Editing a minibinder against a DUF4252 domain protein

The target, a DUF4252 domain-containing protein from Gammaproteobacteria: MKQPAILISSVVLLTSAQAIAQSAEEAATACSEAARLIAEDDLSGALDEAKWCVESLQQLRQNATLTVFPDAVEGYTGGEIDNQSAMGMTIIQRTYSSDGKHVSVSLTTGMAGGGLAALAQLGMGMGGGGGKKIRVQKRTVLDMSDAGGESQYMVQLKSGGMLTISSNDLQADQLLPFVRNFPIAELDEALQP

The starting binder, 63 residues long: SPNLSPEERREARFMYLAVKNFRPLLRAYLRAHGPEGEAGRMVQEALEFGARYERELAAEEAA

The two are predicted to dock like this:
């Protein structure tokens, strides 16, 4: 029986789409089981399954967010996704590269009502310190690029997060096609409840 | 800093990434509201932390 080698190869080749499909089935099963146990008056068991339901849904949302960072944008190839959380915030970052030039995409979420993020939102509301506004995918994007320095576009997402697209290697006008073709709206929609 | 634990290094790096992502907007806050008060001090401290982190990173690369 040659099944073990085939199974190992299949597991190694699983894609993010297949992992999301498995998570969706797990979430649906856990949530349905909680409801069934409520109907049976097993409230302790129902609570356990409800906690698993919530955890499964949270994992499904996180996996969906990571899949929205495409493997390539405007001829730039994405590297490893860096996903870090601390102090109630999450930062997801991917660097895209082509011919020694780099574009960094960074998503910051969490703690939207307080701390440093709240102060940054106040700065954005004051016109971003003179940054130029453009419309991309029905979102307002601020060009906050430094002349002779880092080119940077910043997006306040409808979900409450912030997306930053930046490069030390491209001028702002060279970076703009990347910004226009990054799936900003799809990412933002994946973050909404 | 070379004297930080691995956990402290990860937290410092995380704070740096957050500051870097917000930097243009934090500067816009100071232009609009000034450096006074608790909020102004927080913004100034965040910007100073980011600048210090970048100086330390550049010094490590030069060595």
């Amino acid at each position: 029986m040659k099944q073990p080698a085939i199974l190992i190869s299949s597991v190694v080749l699983l894609t993010s789409a297949q992992a999301i499909a498995q998570s969706a089935e797990e979430a649906a099963t856990a949530c349905s089981e909680a409801a069934r146990l409520i109907a049976e008056d097993d409230l302790s068991g129902a609570l356990d399954e409800a906690k698993w339901c919530v955890e499964s849904l949270q994992q499904l949302r996180q996996n969906a967010t990571l899949t929205v960072f495409p493997d390539a944008v405007e001829g730039y190839t994405g590297g490893e996704i860096d996903n870090q959380s601390a102090m109630g915030m999450t930062i997801i970052q991917r660097t895209y590269s082509s011919d020694g030039k780099h574009v960094s995409v960074s998503l910051t979420t969490g703690m939207a009502g307080g701390g440093l993020a709240a102060l940054a939102q106040l700065g954005m509301g004051m016109g971003g310190g003179g940054g130029k506004k453009i419309r991309v995918q029905k979102r307002t994007v601020l060009d906050m690029s430094d002349a002779g320095g880092e080119s940077q576009y910043m997006v306040q997402l409808k979900s409450g997060g912030m997306l930053t697209i930046s490069s030390n290697d491209l001028q702002a006008d060279q970076l703009l096609p990347f910004v226009r073709n990054f799936p900003i709206a799809e990412l933002d929609e994946a973050l909404q409840p | 800093s070379p004297n930080l634990s691995p956990e402290e290094r990860r937290e410092a790096r995380f704070m740096y990434l957050a500051v870097k992502n917000f930097r243009p907007l934090l500067r816009a806050y100071l232009r609009a509201h000034g450096p006074e008060g608790e909020a102004g001090r927080m913004v100034q401290e965040a910007l100073e932390f980011g600048a210090r982190y970048e100086r330390e990173l550049a010094a490590e690369e030069a060595a």

The site on the target combines strands (including Met89, Thr108 and Met154), a greasy helical stretch (Leu116 to Met124) and loops rich in methionine and glycine. The binder's first helix lies across all of these, while its second meets the helical stretch. Every structure and binding effect here is a model's prediction, not an experimental finding. Each step edits the incumbent, the best binder so far.

Step 1. Is alanine 39 to valine a predicted gain, a loss or neutral for binding? Result: Neutral. Either side chain on the second helix rests against target Leu119, so the added bulk finds no new partner. The incumbent stays.

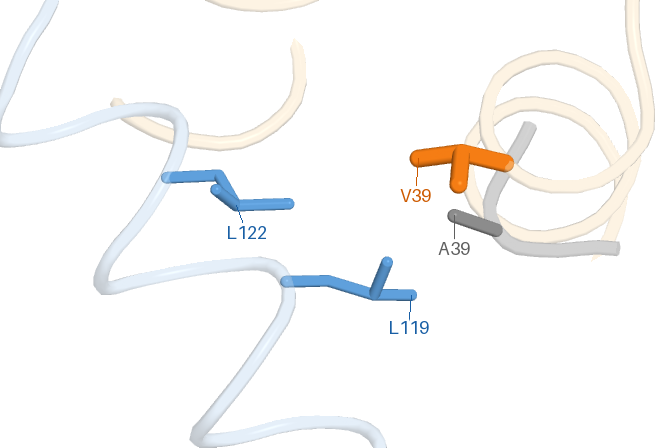
Alanine 39 to valine near target Leu119 and Leu122, with the old side chain gray, the new one orange and target residues blue. In every panel, a dashed line is a polar contact in that particular model; only those that persist from model to model count as bonds in the text.

Step 2. Would the binder be expected to bind better or worse after proline 24 to aspartate and alanine 32 to proline? Result: Far worse, and both are dropped. Pro24 had nestled against target Met144, Gln152 and Met154, and Ala32 against target Met126; now no reliable complex emerges. Charge beside methionines or a helix-disrupting proline could be responsible.

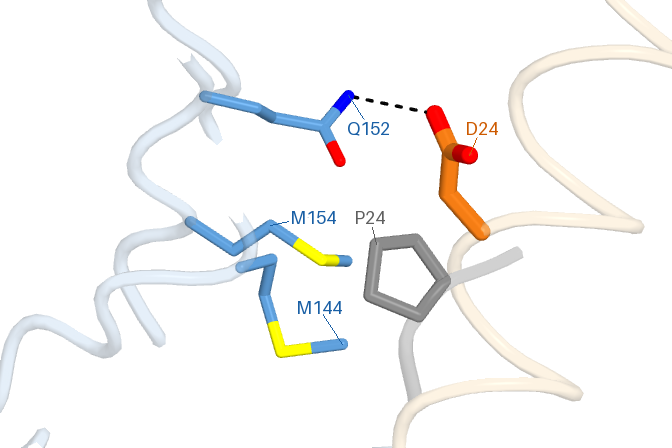
Proline 24 to aspartate, with target Met144, Gln152 and Met154.

Step 3. Do asparagine 21 to tyrosine and histidine 33 to valine raise predicted affinity? Result: No, it falls sharply, so neither is kept. Asn21 had hydrogen-bonded to target Ser106 and Thr108, while His33 only grazed target Met126. The variant's placement is uncertain. A large ring may not fit against the strands, but the edits cannot be separated.

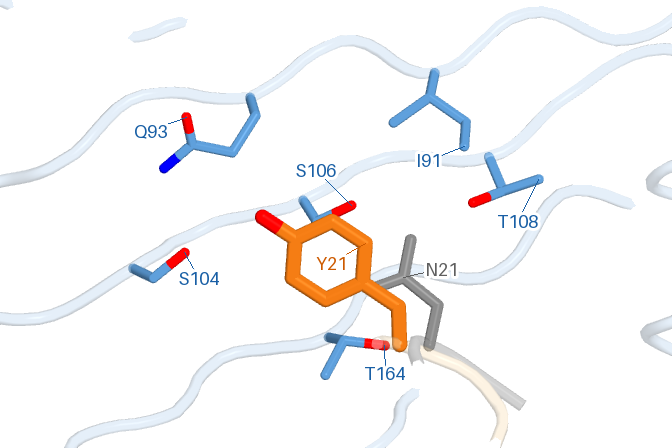
Asparagine 21 to tyrosine, with target Ser106, Thr108 and their neighbours.

Step 4. Does phenylalanine 14 to valine count as a modelled gain, loss or neither? Result: A gain, making a new incumbent. On the first helix, valine keeps target Gln84, Ser85, Ala86 and Met89 while trading Ile91 for Met87. Binder Glu11 also reaches target Met87, suggesting that the smaller side chain lets this end settle against the loop.

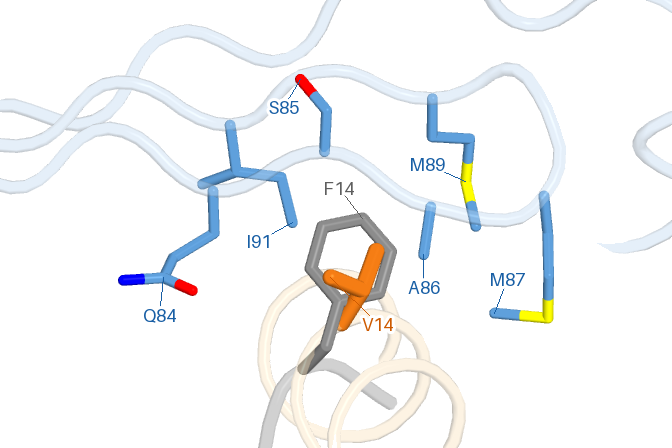
Phenylalanine 14 to valine, with target Gln84 to Met87, Met89 and Ile91.

Step 5. Should binding be better or worse after methionine 42 to tryptophan? Result: Neither, it is predicted to be similar. The ring extends from the second helix to target Leu116 as well as Leu119, but binder Phe22 loses target Ala117. The incumbent stands.

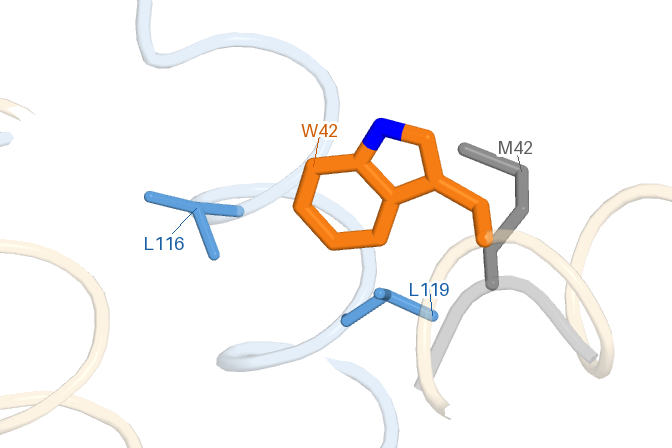
Methionine 42 to tryptophan, with target Leu116 and Leu119.

Step 6. Is alanine 28 to tyrosine a gain-of-affinity edit? Result: No, computed affinity is about the same, and alanine stays. Where alanine hardly reached the target, tyrosine hydrogen-bonds to the backbone of its Met126 and lies along Gly129 and Gly130. Holding such a flexible loop may cost as much as it earns.

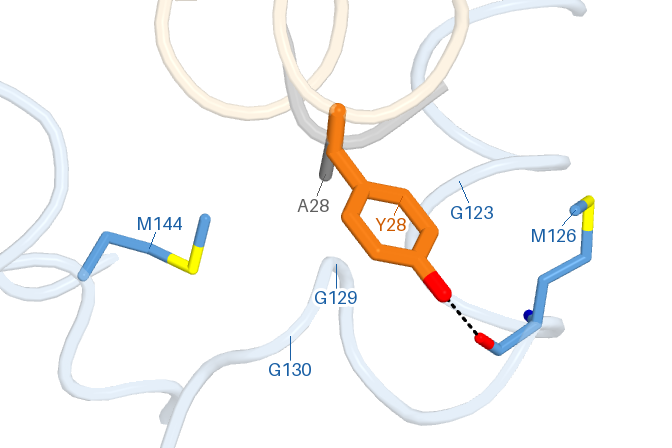
Alanine 28 to tyrosine, with target Met126, Gly129 and Gly130.

Step 7. Are arginine 10 to glutamate and phenylalanine 22 to tyrosine together a gain, a loss or neutral? Result: A predicted loss, so both are discarded. Glu10, like arginine, only brushes target Ser85 and Ala86. Tyr22 retains target Thr108, Ala120 and Met162 but loses Met111 and Leu116. A hydroxyl may suit this greasy pocket poorly, though the charge reversal could also matter.

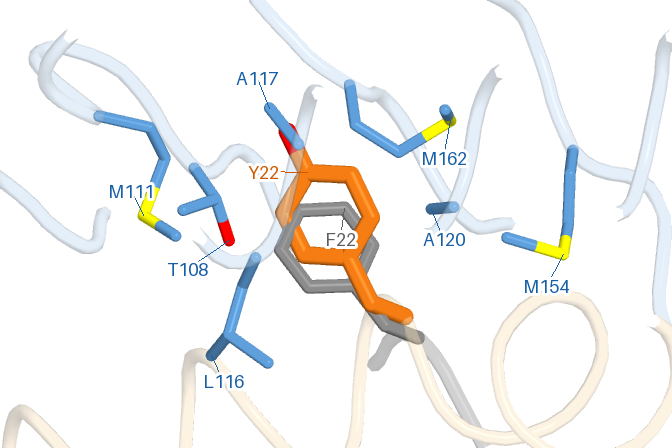
Phenylalanine 22 to tyrosine, with target Thr108, Met111, Leu116 and Met162.

Step 8. Would the binder hold its target more or less tightly after alanine 18 to phenylalanine? Result: More tightly, as modelled, and this becomes the incumbent. Alanine touched only target Met89; the ring also reaches Leu116 and Ala117, apparently filling a hydrophobic gap between strand and helix. Binder Phe22 gives up those helical partners for target Met154, and binder Asn21 swaps its hydrogen bond to target Thr108 for a backbone bond with Gln152.

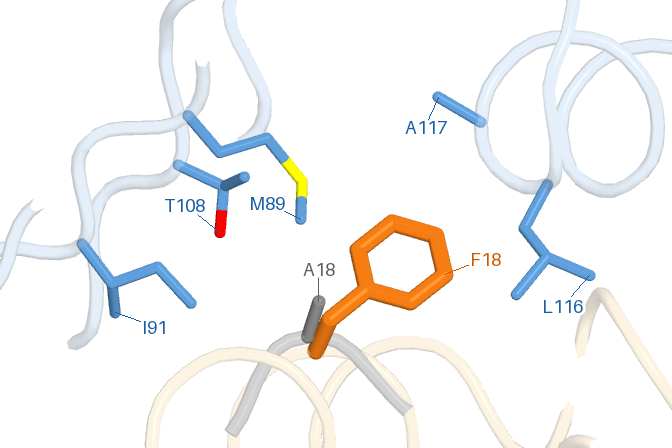
Alanine 18 to phenylalanine, with target Met89, Leu116 and Ala117.

Step 9. Does histidine 33 to tyrosine improve predicted affinity? Result: No, it is essentially unchanged. Tyrosine lies against target Leu122 and Met126, where histidine only skimmed the latter. This patch may be too peripheral to matter, and the incumbent remains.

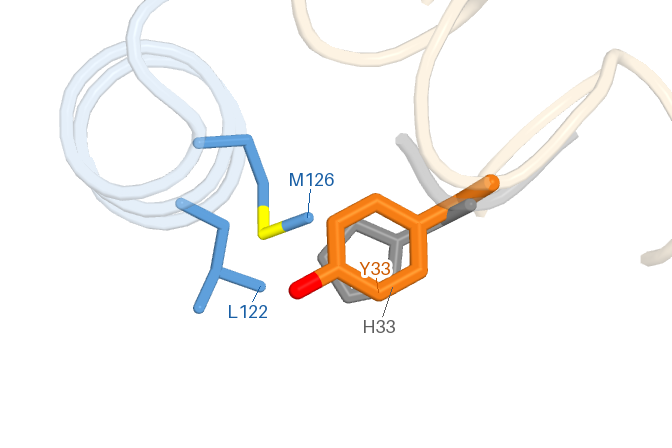
Histidine 33 to tyrosine, with target Leu122 and Met126.

Step 10. Is alanine 28 to methionine best labelled a gain, a loss or neutral? Result: Neutral in the prediction, and not adopted. Methionine keeps target Gly123 and adds Gly127 and Met144. As with tyrosine here, reaching into the loops brings no evident benefit.

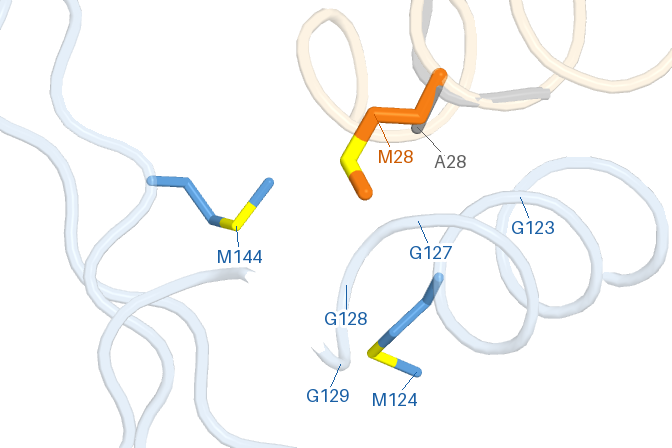
Alanine 28 to methionine, with target Gly123, Gly127 and Met144.

Step 11. Is binding expected to be better or worse after phenylalanine 18 to lysine? Result: Much worse, so phenylalanine stays. Lysine still touches target Met89 and Leu116 but loses Ala117, and binder Phe22 loses target Met154. The likely cost is a charge in a hydrophobic space that the ring had filled.

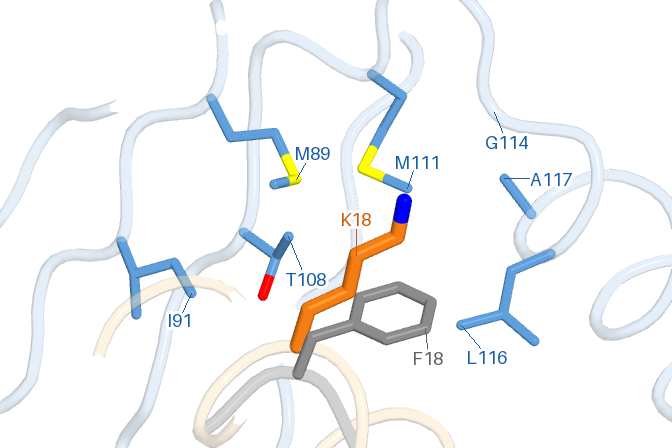
Phenylalanine 18 to lysine, with target Met89, Leu116 and Ala117.

Step 12. Is methionine 42 to tyrosine an affinity-raising edit? Result: No, modelled affinity holds level. Both side chains lean on target Leu116, and tyrosine, like tryptophan, seems to offer nothing over methionine. The incumbent is retained.

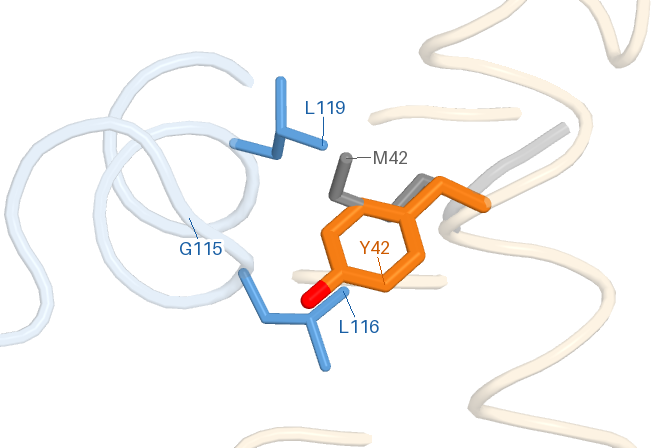
Methionine 42 to tyrosine, with target Gly115, Leu116 and Leu119.

Step 13. Is proline 24 to aspartate, on its own, a gain, a loss or neutral? Result: A computed loss, and proline stays. Aspartate largely lets go of target Met144 and Gln152, and binder Phe18 slips off target Leu116 and Ala117. The compact, nonpolar proline probably helps seat the helix. The deeper loss in step 2 may also have involved Pro32, although the incumbent then differed.

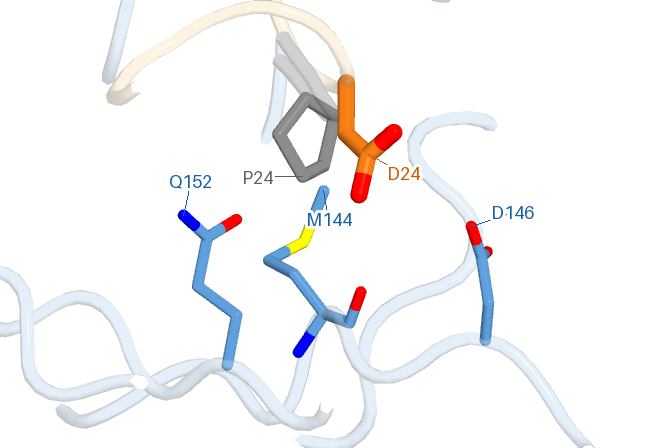
Proline 24 to aspartate, with target Met144, Asp146 and Gln152.

Step 14. Would the binder do better or worse after arginine 31 to tyrosine? Result: Neither, predicted binding is similar. Arginine just skirts target Gly128 and Gly129, and tyrosine finds no lasting partner, so little seems to be at stake. The edit is not kept.

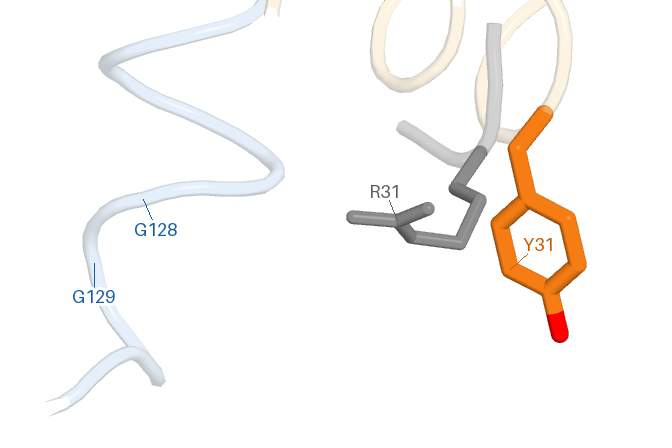
Arginine 31 to tyrosine, with target Gly128 and Gly129.

Step 15. Does asparagine 21 to glycine increase affinity? Result: No, it reduces predicted affinity, and asparagine remains. Glycine makes backbone hydrogen bonds with target Gln152 and Thr164 but has no side chain for Ser106. That missing bond, or a looser helix, could explain the decline.

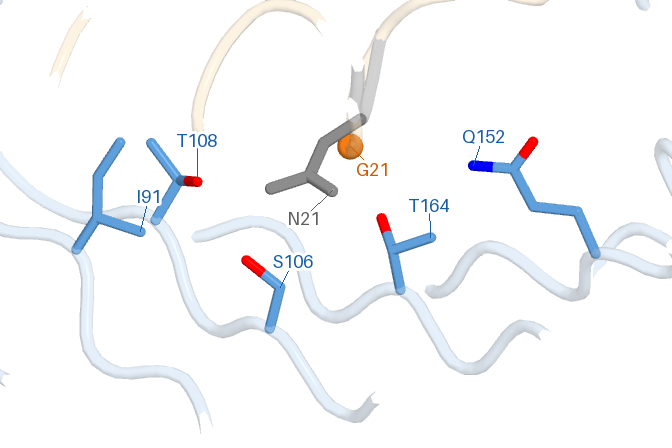
Asparagine 21 to glycine, with target Ser106, Gln152 and Thr164.

Step 16. Do arginine 10 to glutamine and alanine 51 to glutamate amount to a gain, a loss or neither? Result: A predicted gain, and both enter the incumbent. Where arginine made only glancing contact, Gln10 hydrogen-bonds to target Gln84 and the backbone of Ser85. Position 51, on the second helix, has no stable target contact either way. The new bonds are a plausible cause, but neither edit is tested alone.

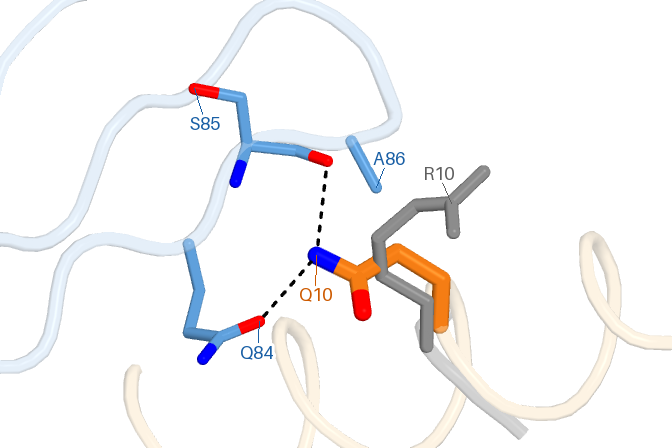
Arginine 10 to glutamine, with target Gln84, Ser85 and Ala86.

Step 17. Is binding stronger or weaker after alanine 32 to glutamate? Result: Neither, it is expected to be similar. Glutamate gives up alanine's contact with target Met126, which therefore appears dispensable. The incumbent holds.

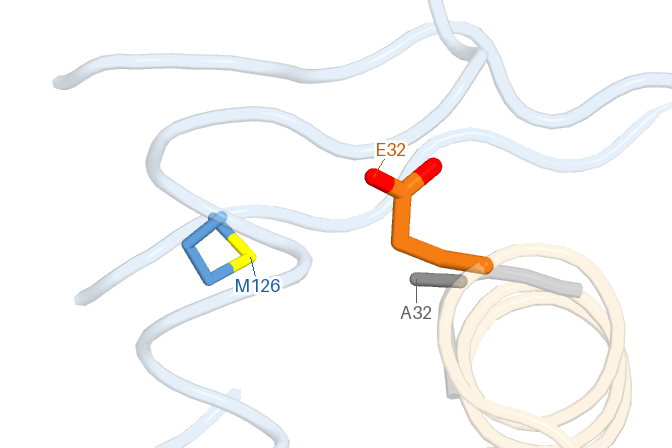
Alanine 32 to glutamate, with target Met126.

Step 18. Do histidine 33 to tyrosine and phenylalanine 49 to tryptophan boost affinity? Result: No, computed affinity is much the same, and neither is adopted. Tyr33 picks up target Met126 as binder Ala32 releases it, while neither ring at position 49 steadily engages the target.

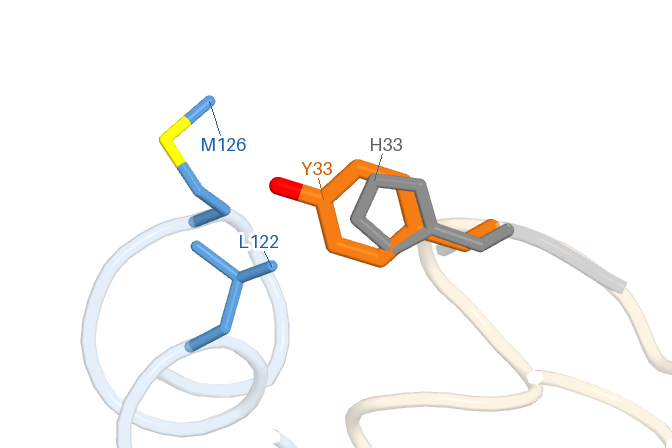
Histidine 33 to tyrosine, with target Leu122 and Met126.

The best design, from step 16, carries Gln10, Val14, Phe18 and Glu51 and is predicted to bind far better than the start: SPNLSPEERQEARVMYLFVKNFRPLLRAYLRAHGPEGEAGRMVQEALEFGERYERELAAEEAA

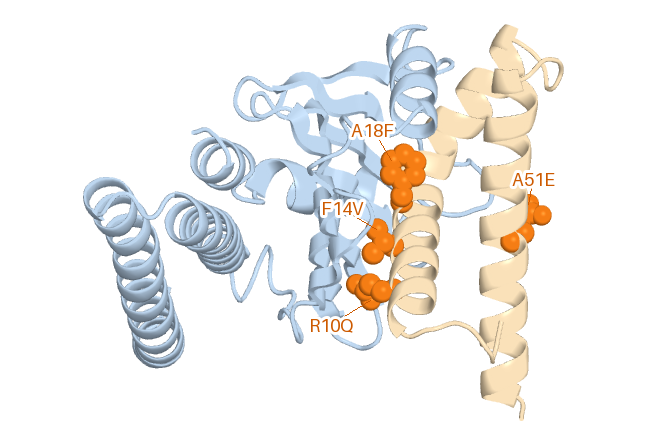
The final complex, with the target pale blue, the binder pale orange and side chains that differ from the start as orange spheres.

What does this target want from a binder? The predictions favor a first helix with compact valine at 14 beside target Met87 and Met89, and phenylalanine at 18 bridging target Met89 and Leu116. They favor asparagine at 21 for target Ser106 and proline at 24 against target Met144 and Gln152. With less certainty, since these edits came in pairs, they favor phenylalanine at 22 among the target's methionines and glutamine at 10, alongside Glu51. Nonpolar binder residues at 25, 26, 43 and 46 cover the target's helical stretch but are untested.

The predictions argue against lysine at 18, glycine at 21 and aspartate at 24, and cast suspicion on tyrosine at 21 and proline at 32. Extra bulk at 28, 33, 39 or 42 brings no modelled advantage, even when it adds contacts.